# Substitutions in a minibinder directed at a DUF234 domain-containing protein

The target is a DUF234 domain-containing protein from a Methanophagales archaeon.

Target sequence: MPDDFRACRNHPKNNAFIGLAFEEIAAEFLRNNYRVGKWWHKDTEIDLVGVRKGEVAFFEVKWRDMGYGDAIKVLQRLEEKAEAVELKGKRSYGVIARKIEGKEKLRDYPVYDLSNLSERNHKISRD

Starting binder sequence: MKFEDLSKEEKEFVRLFMLSVKYIKEFFESGSEESIEQGKEFWESMYDIFKKYFEKNPNAKEVGLEKMKKLLQ

Backbone model:
Amino acid sequence: MPDDFRACRNHPKNNAFIGLAFEEIAAEFLRNNYRVGKWWHKDTEIDLVGVRKGEVAFFEVKWRDMGYGDAIKVLQRLEEKAEAVELKGKRSYGVIARKIEGKEKLRDYPVYDLSNLSERNHKISRD
Amino acid sequence: MKFEDLSKEEKEFVRLFMLSVKYIKEFFESGSEESIEQGKEFWESMYDIFKKYFEKNPNAKEVGLEKMKKLLQ
Repeated sequence: MPDDFRACRNHPKNNAFIGLAFEEIAAEFLRNNYRVGKWWHKDTEIDLVGVRKGEVAFFEVKWRDMGYGDAIKVLQRLEEKAEAVELKGKRSYGVIARKIEGKEKLRDYPVYDLSNLSERNHKISRD
Repeated sequence: MKFEDLSKEEKEFVRLFMLSVKYIKEFFESGSEESIEQGKEFWESMYDIFKKYFEKNPNAKEVGLEKMKKLLQ
């Protein structure tokens, strides 16, 4: 495993952050299709990185509701941060959040919210 | 009905359900007012997802609720 890639770490038991708990739920959801870990280097962090044959998928995980504009800003920043990642494969960039308005406008990105967690047939796109 | 008898899809969802229940339990057991409020928020947000899936998948419901009962003992 690369030095900057490792499995998602657990939240401290006695003062759990709901965002970190949700991050673990998102990681488990993604593990249906990817080997999942977290990436960081110095002061830069990517919440989840999924790897499978020929593909590297980057995700930011947010315990909040967001609209289309917020999601695009998150995706743009994620793409910038991922430039430092040296993992090989076809890259994709996505968001997992509590609720995402305007998901149909984000068809080129793997975006998920809580409604997707109950849906088995949700596509994690390839060509 | 046992967990190993579920379909792959059902097993995947039951794992998500159990992980969610584990965190909800931890939030309530922490003892702080802030953590209890986070537990309520997390449960309320996730409840519809659990209900929706288990209504369509009764075998998964049976297994999930039994596992939850044991976890919460």

Every structure and binding outcome described here comes from computation, not from experiment.

Trial 1. M46I, in helix 2 of the binder, is predicted to be harmful relative to the starting design, which remains the parent. Methionine and isoleucine both rest against target L114, so the contacts do not explain the loss, although a rigid, β-branched side chain may fit less comfortably here.

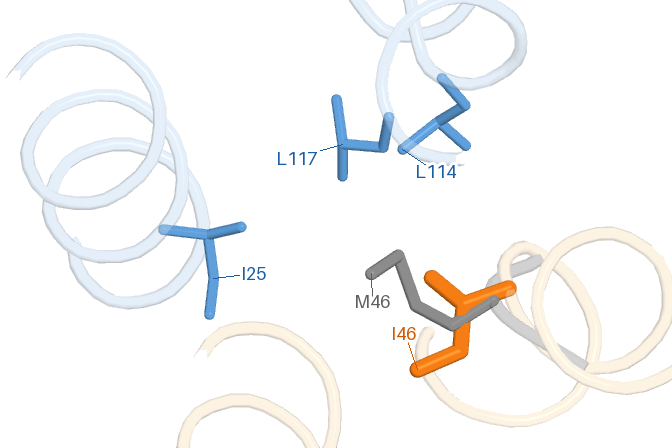
Binder substitution M46I, with the old side chain in gray, the new one in orange and target I25, L114 and L117 in blue. Dashes in these pictures mark polar contacts in a single prediction; the description keeps to bonds found in a majority of the models.

Trial 2. With L19H and F27L in helix 1, predicted affinity is far lower. In the parent, L19 lies against target E24, I25 and E28, while F27 covers target F17, I18 and A21. The variant cannot be placed reliably. Either the polar histidine or the smaller leucine could weaken the nonpolar packing.

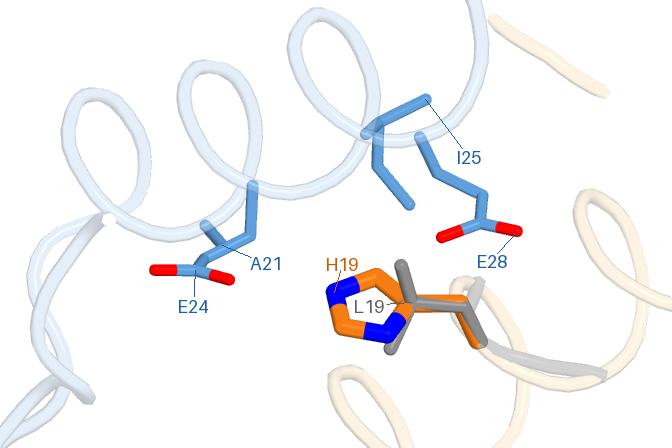
L19H overlaid on the parent's pose, near target A21, E24, I25 and E28.

Trial 3. F27Y alone is computed to be strongly unfavorable. No dependable binding mode emerges, although only a hydroxyl has been added. The hydrophobic patch of target F17, I18 and A21 probably offers that group too little room or no hydrogen-bond partner.

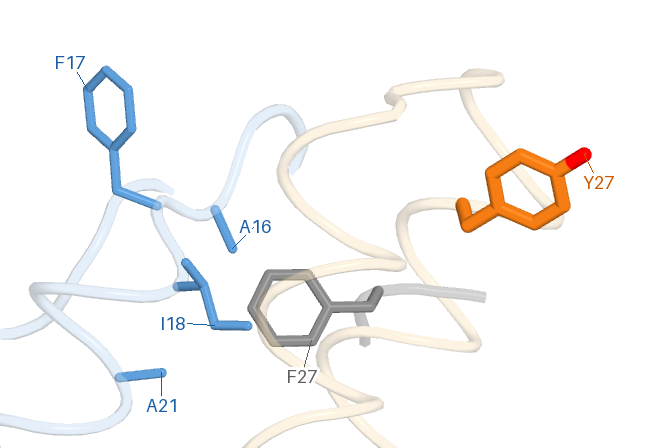
F27Y overlaid on the parent's pose, near target A16, F17, I18 and A21.

Trial 4. S30N in helix 1 and Q38R in helix 2 together underperform badly in silico. Binder S30 has no stable partner, whereas Q38 touches target I18 and hydrogen-bonds to its backbone. The longer, charged arginine may be unable to keep that bond, but the variant's placement is uncertain and neither substitution is tested alone.

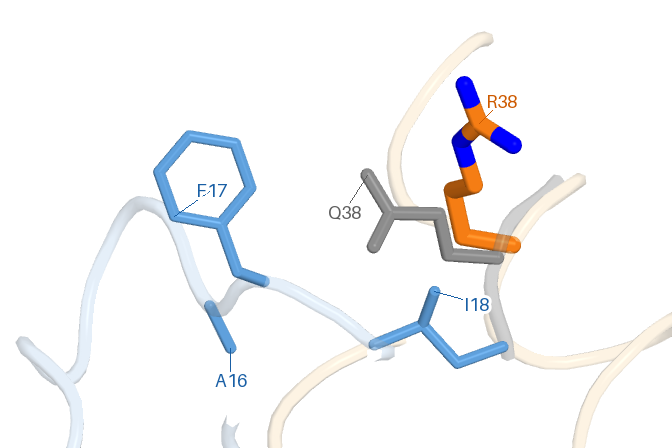
Q38R overlaid on the parent's pose, near target A16, F17 and I18.

Trial 5. Combining F27Y with M46F makes the design much less likely to bind, by the model. The parent uses these positions to reach the target's F17 patch and L114, respectively, and the variant has no trustworthy pose. F27Y already causes a large loss alone, so the effect of M46F cannot be read.

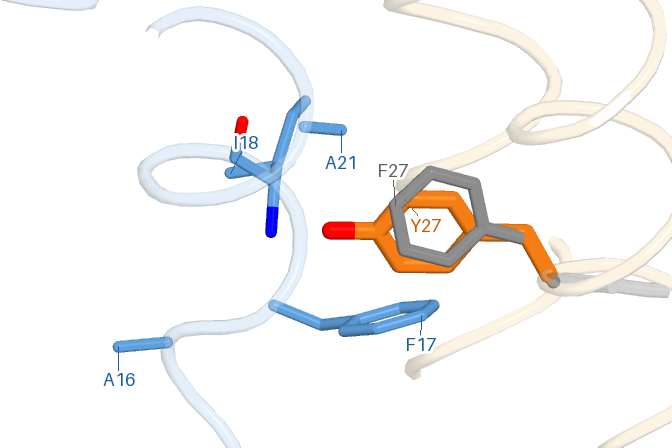
F27Y with target A16, F17, I18 and A21.

Trial 6. F42L, in helix 2, is predicted to be very harmful. The parent's phenylalanine spans target I18 and W63, and with leucine the complex is no longer well defined. Hydrophobicity alone appears insufficient, perhaps because a broad, flat ring is needed to reach both residues.

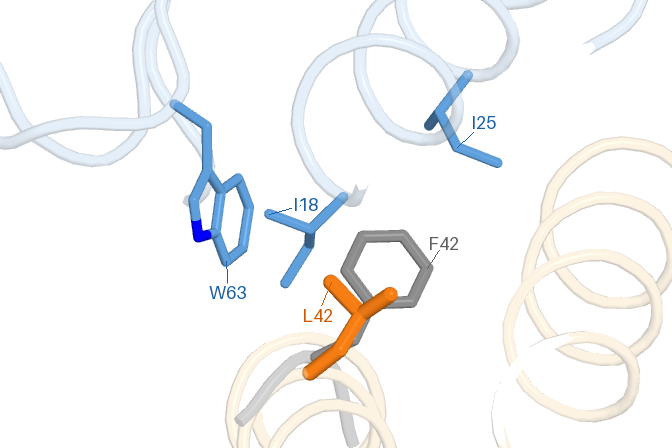
F42L overlaid on the parent's pose, near target I18, I25 and W63.

Trial 7. E26W and S30L, both in helix 1, are predicted to be harmless as a pair. Neither original residue engages the target consistently. The tryptophan reaches target C8 and the binder shifts, while the leucine finds no lasting partner. The added nonpolar surface brings no net benefit, and the parent is kept.

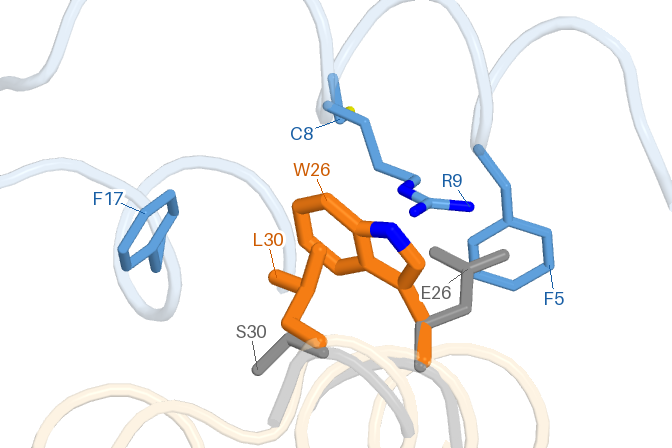
E26W and S30L near target F5, C8, R9 and F17, with the parent overlaid on the new pose.

Trial 8. Predicted affinity is much lower with L16K and E26Q in helix 1. Binder L16 normally nestles against target I25, E28 and F29, while position 26 makes no regular contact. The variant's pose is unresolved, but burying a lysine charge plausibly costs more than any attraction to target E28 returns.

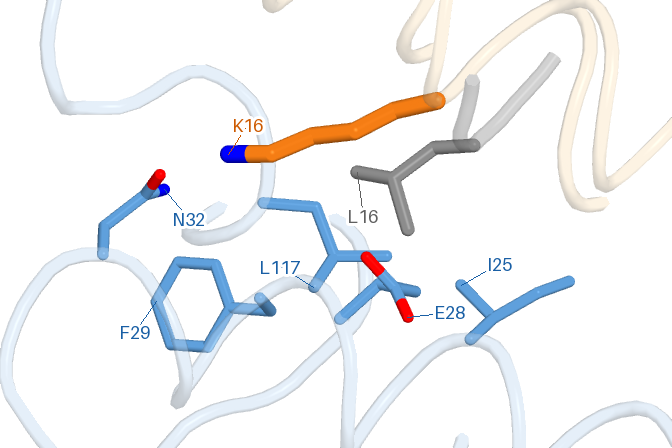
L16K with target I25, E28, F29, N32 and L117.

Trial 9. L16N alone underperforms by a wide margin in silico. Again the binder finds no convincing position. Asparagine is uncharged and close to leucine in size, which suggests that the surface around target I25 and F29 disfavors polar groups generally.

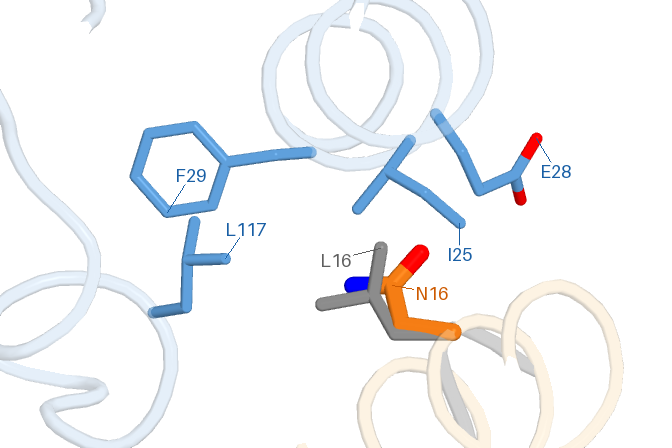
L16N overlaid on the parent's pose, near target I25, E28, F29 and L117.

Trial 10. S35A and S45A, both in helix 2, are computed to be favorable, and this variant becomes the parent. Position 35 has no persistent contact before or after, while position 45 stays against target W63. Alanine may suit the indole face better than serine does, and it generally stabilizes helices, so either substitution could contribute.

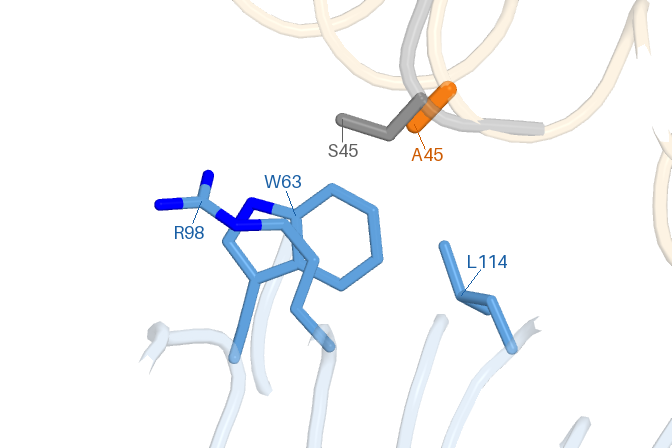
S45A with target W63, R98 and L114.

Trial 11. E12M and Y23Q, in helix 1, are predicted to be very harmful together. Methionine keeps the contact with target N32. Glutamine replaces a ring lying on target A21 and E24, still touching A21 and forming hydrogen bonds to its backbone and to E24. Elsewhere, binder R15 gains target E28, binder L16 loses target F29, and binder M46 moves from target L114 to I25. The new bonds apparently fail to compensate for the altered packing.

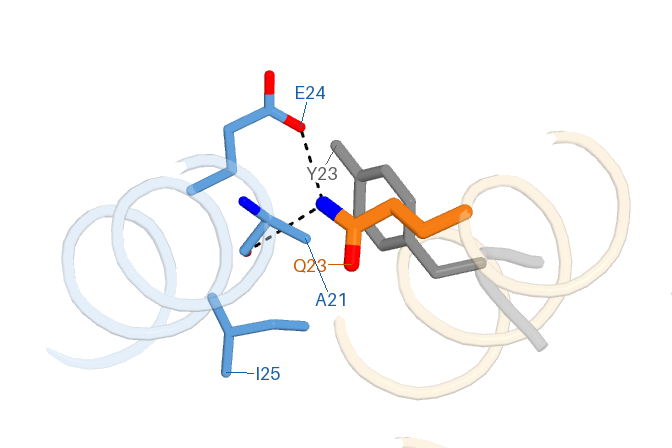
Y23Q with target A21, E24 and I25.

Trial 12. By the model, a design carrying E12R and L19M is far less likely to bind. Arginine still meets target N32, and methionine retains leucine's contacts with target E24, I25 and E28, leaving the result unexplained. Repulsion from target R120 and the greater flexibility of methionine are both possibilities.

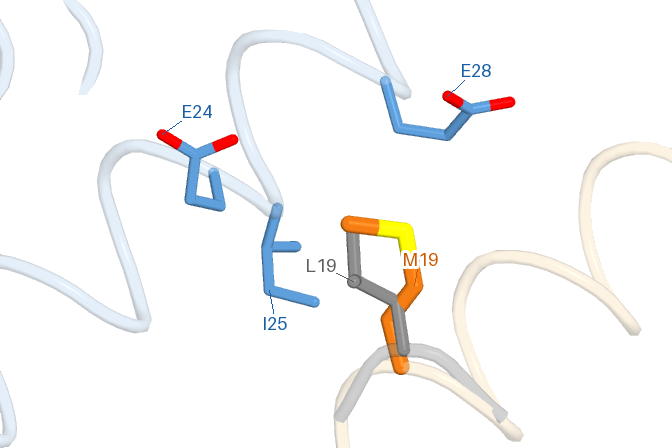
L19M with target E24, I25 and E28.

Trial 13. S20L in helix 1 with E34S in helix 2 is computed to be highly unfavorable. Position 20 only grazes target I25 in either form, and position 34 loses a marginal contact with target N15. Binder F42 gains target A21 and F22, and binder M46 gains target I25. These additions do not account for the loss, though they might reflect rearrangement around the bulkier leucine.

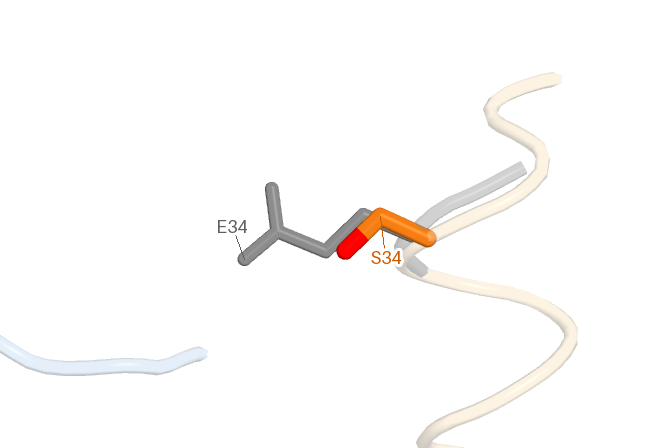
E34S, with the parent overlaid on the new pose.

Trial 14. Y23S underperforms the parent in silico. Serine scarcely reaches target A21 and E24, which the tyrosine covers, and a new hydrogen bond from binder E12 to target N32 does not make up the difference. The ring's packing surface therefore seems useful.

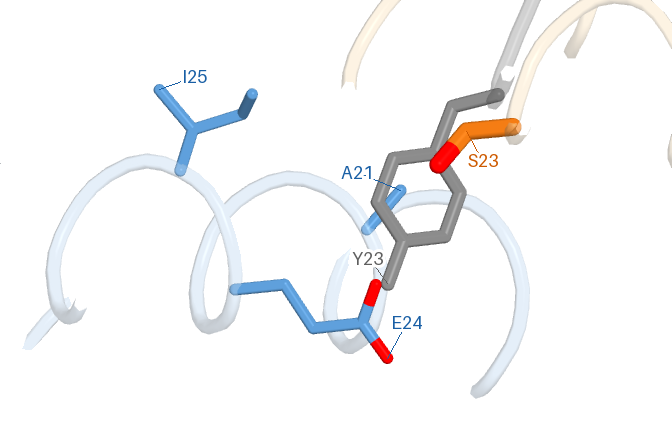
Y23S with target A21, E24 and I25.

Trial 15. With L16I in helix 1 and I49V in helix 2, predicted affinity is higher, and both are carried forward. Position 16 keeps target I25, E28 and F29 but gives up a contact with target L117 seen in the current parent. Valine preserves the contacts with target L114, L117 and S118, and binder R15 now reaches target E28. A better fit of nonpolar shapes is plausible, but cannot be assigned to either substitution.

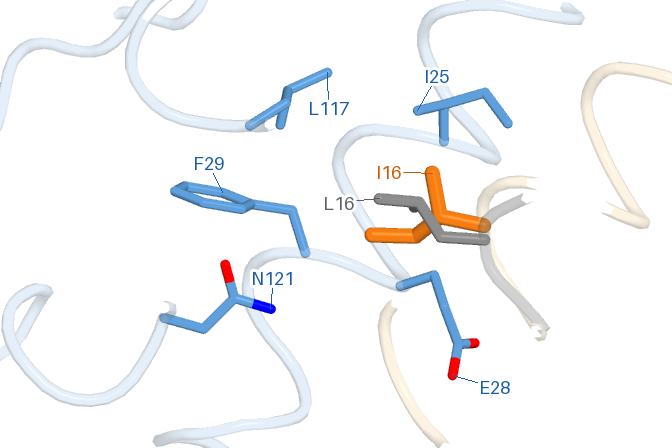
L16I with target I25, E28, F29, L117 and N121.

Trial 16. E12N is predicted to be helpful and joins the parent. Asparagine remains against target N32 and adds hydrogen bonds to target R120 and the backbone of target E28, while binder F13 gains target L117. The short amide can both donate and accept hydrogen bonds, which probably suits this site better than glutamate, an acceptor only.

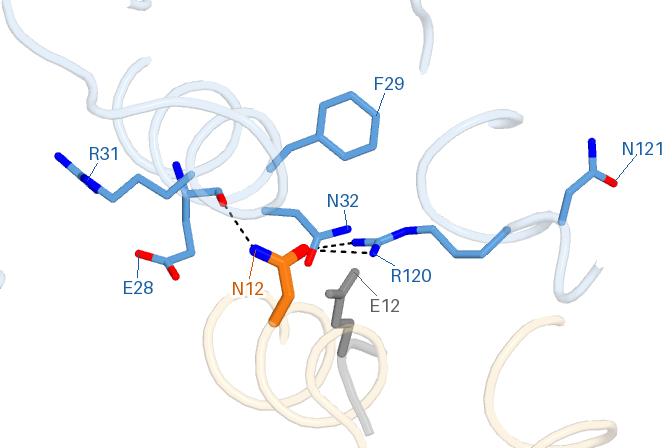
E12N with target E28, N32, R120 and neighboring residues.

Trial 17. E26Q with F42N is computed to be strongly unfavorable. Position 26 still lacks a regular partner, while position 42 leaves target I18 and W63 for F17 as the binder adopts a different pose. As with F42L, removing the ring seems to release an anchor, although the two substitutions are not separated here.

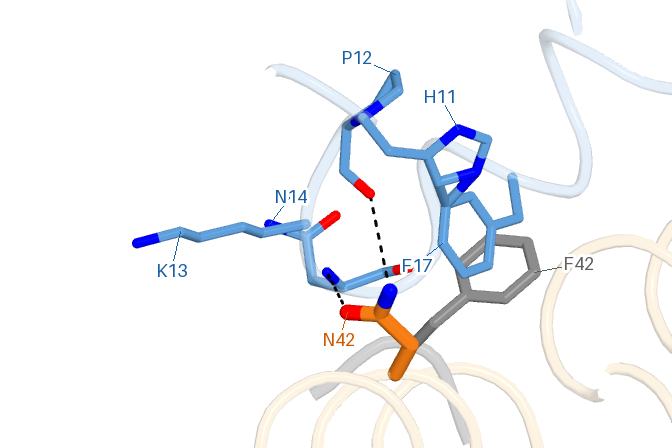
F42N near target H11, P12, K13, N14 and F17, with the parent overlaid on the new pose.

Trial 18. F13L in helix 1 and F42Y in helix 2 give far lower predicted affinity. The binder docks differently: position 13 exchanges target L117 and R120 for a glancing contact with W63, and position 42 exchanges target I18 and W63 for P12 and F17. The lost ring at 13, the added hydroxyl at 42, or both may destabilize the original arrangement.

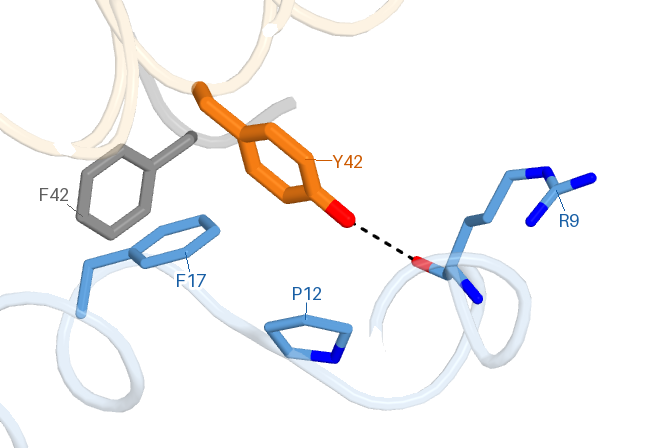
F42Y near target R9, P12 and F17, with the parent overlaid on the new pose.

Trial 19. E9D in helix 1 and N57H in a loop are computed to be neutral together, and the parent is retained. Aspartate keeps the salt bridge to target R120 and adds a hydrogen bond to target N32, while position 57 has no consistent contact in either form. Binder M46 loses target L114, so small gains and losses may cancel.

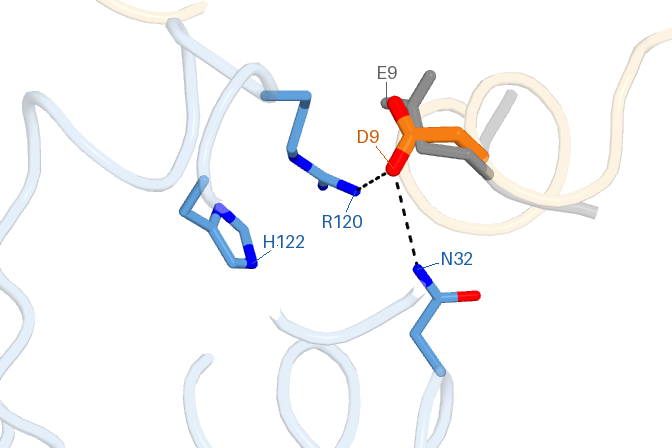
E9D with target N32, R120 and H122.

The best design overall is that of trial 16, which carries E12N, L16I, S35A, S45A and I49V. Its interface is modelled with confidence, and its predicted affinity is far higher than that of the starting design.

Final binder sequence: MKFEDLSKEEKNFVRIFMLSVKYIKEFFESGSEEAIEQGKEFWEAMYDVFKKYFEKNPNAKEVGLEKMKKLLQ

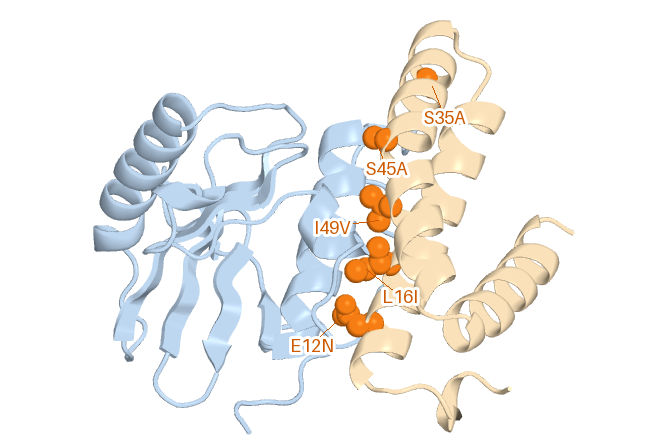
The final complex, with the target in pale blue, the binder in pale orange and side chains that differ from the start as orange spheres.

For this target, the predictions favor a largely nonpolar face spread over two helices. Phenylalanine is preferred at binder position 27, against target F17, I18 and A21, and at position 42, against target I18 and W63. Tyrosine at position 23 covers target A21 and E24, and the aliphatic binder residues I16 and L19 meet the surface around target I25. Along helix 2, binder A45 fits against target W63, while binder M46 and V49 meet the region around target L114. The support for I16, A45 and V49 comes only from paired substitutions.

Well-placed polar groups complete the modelled interface. Asparagine is favored at binder position 12, where it links target R120 and the backbone of target E28. The best design also retains salt bridges from binder E9 and E41 to target R120 and R98, respectively, and the hydrogen bond from binder Q38 to the backbone of target I18. The predictions argue against polar residues at binder position 16, a hydroxyl on the ring at 27, smaller side chains at 23 or 42, and isoleucine at 46. They favor modest refinements that preserve the existing pose, and additional contacts alone are no assurance of a gain.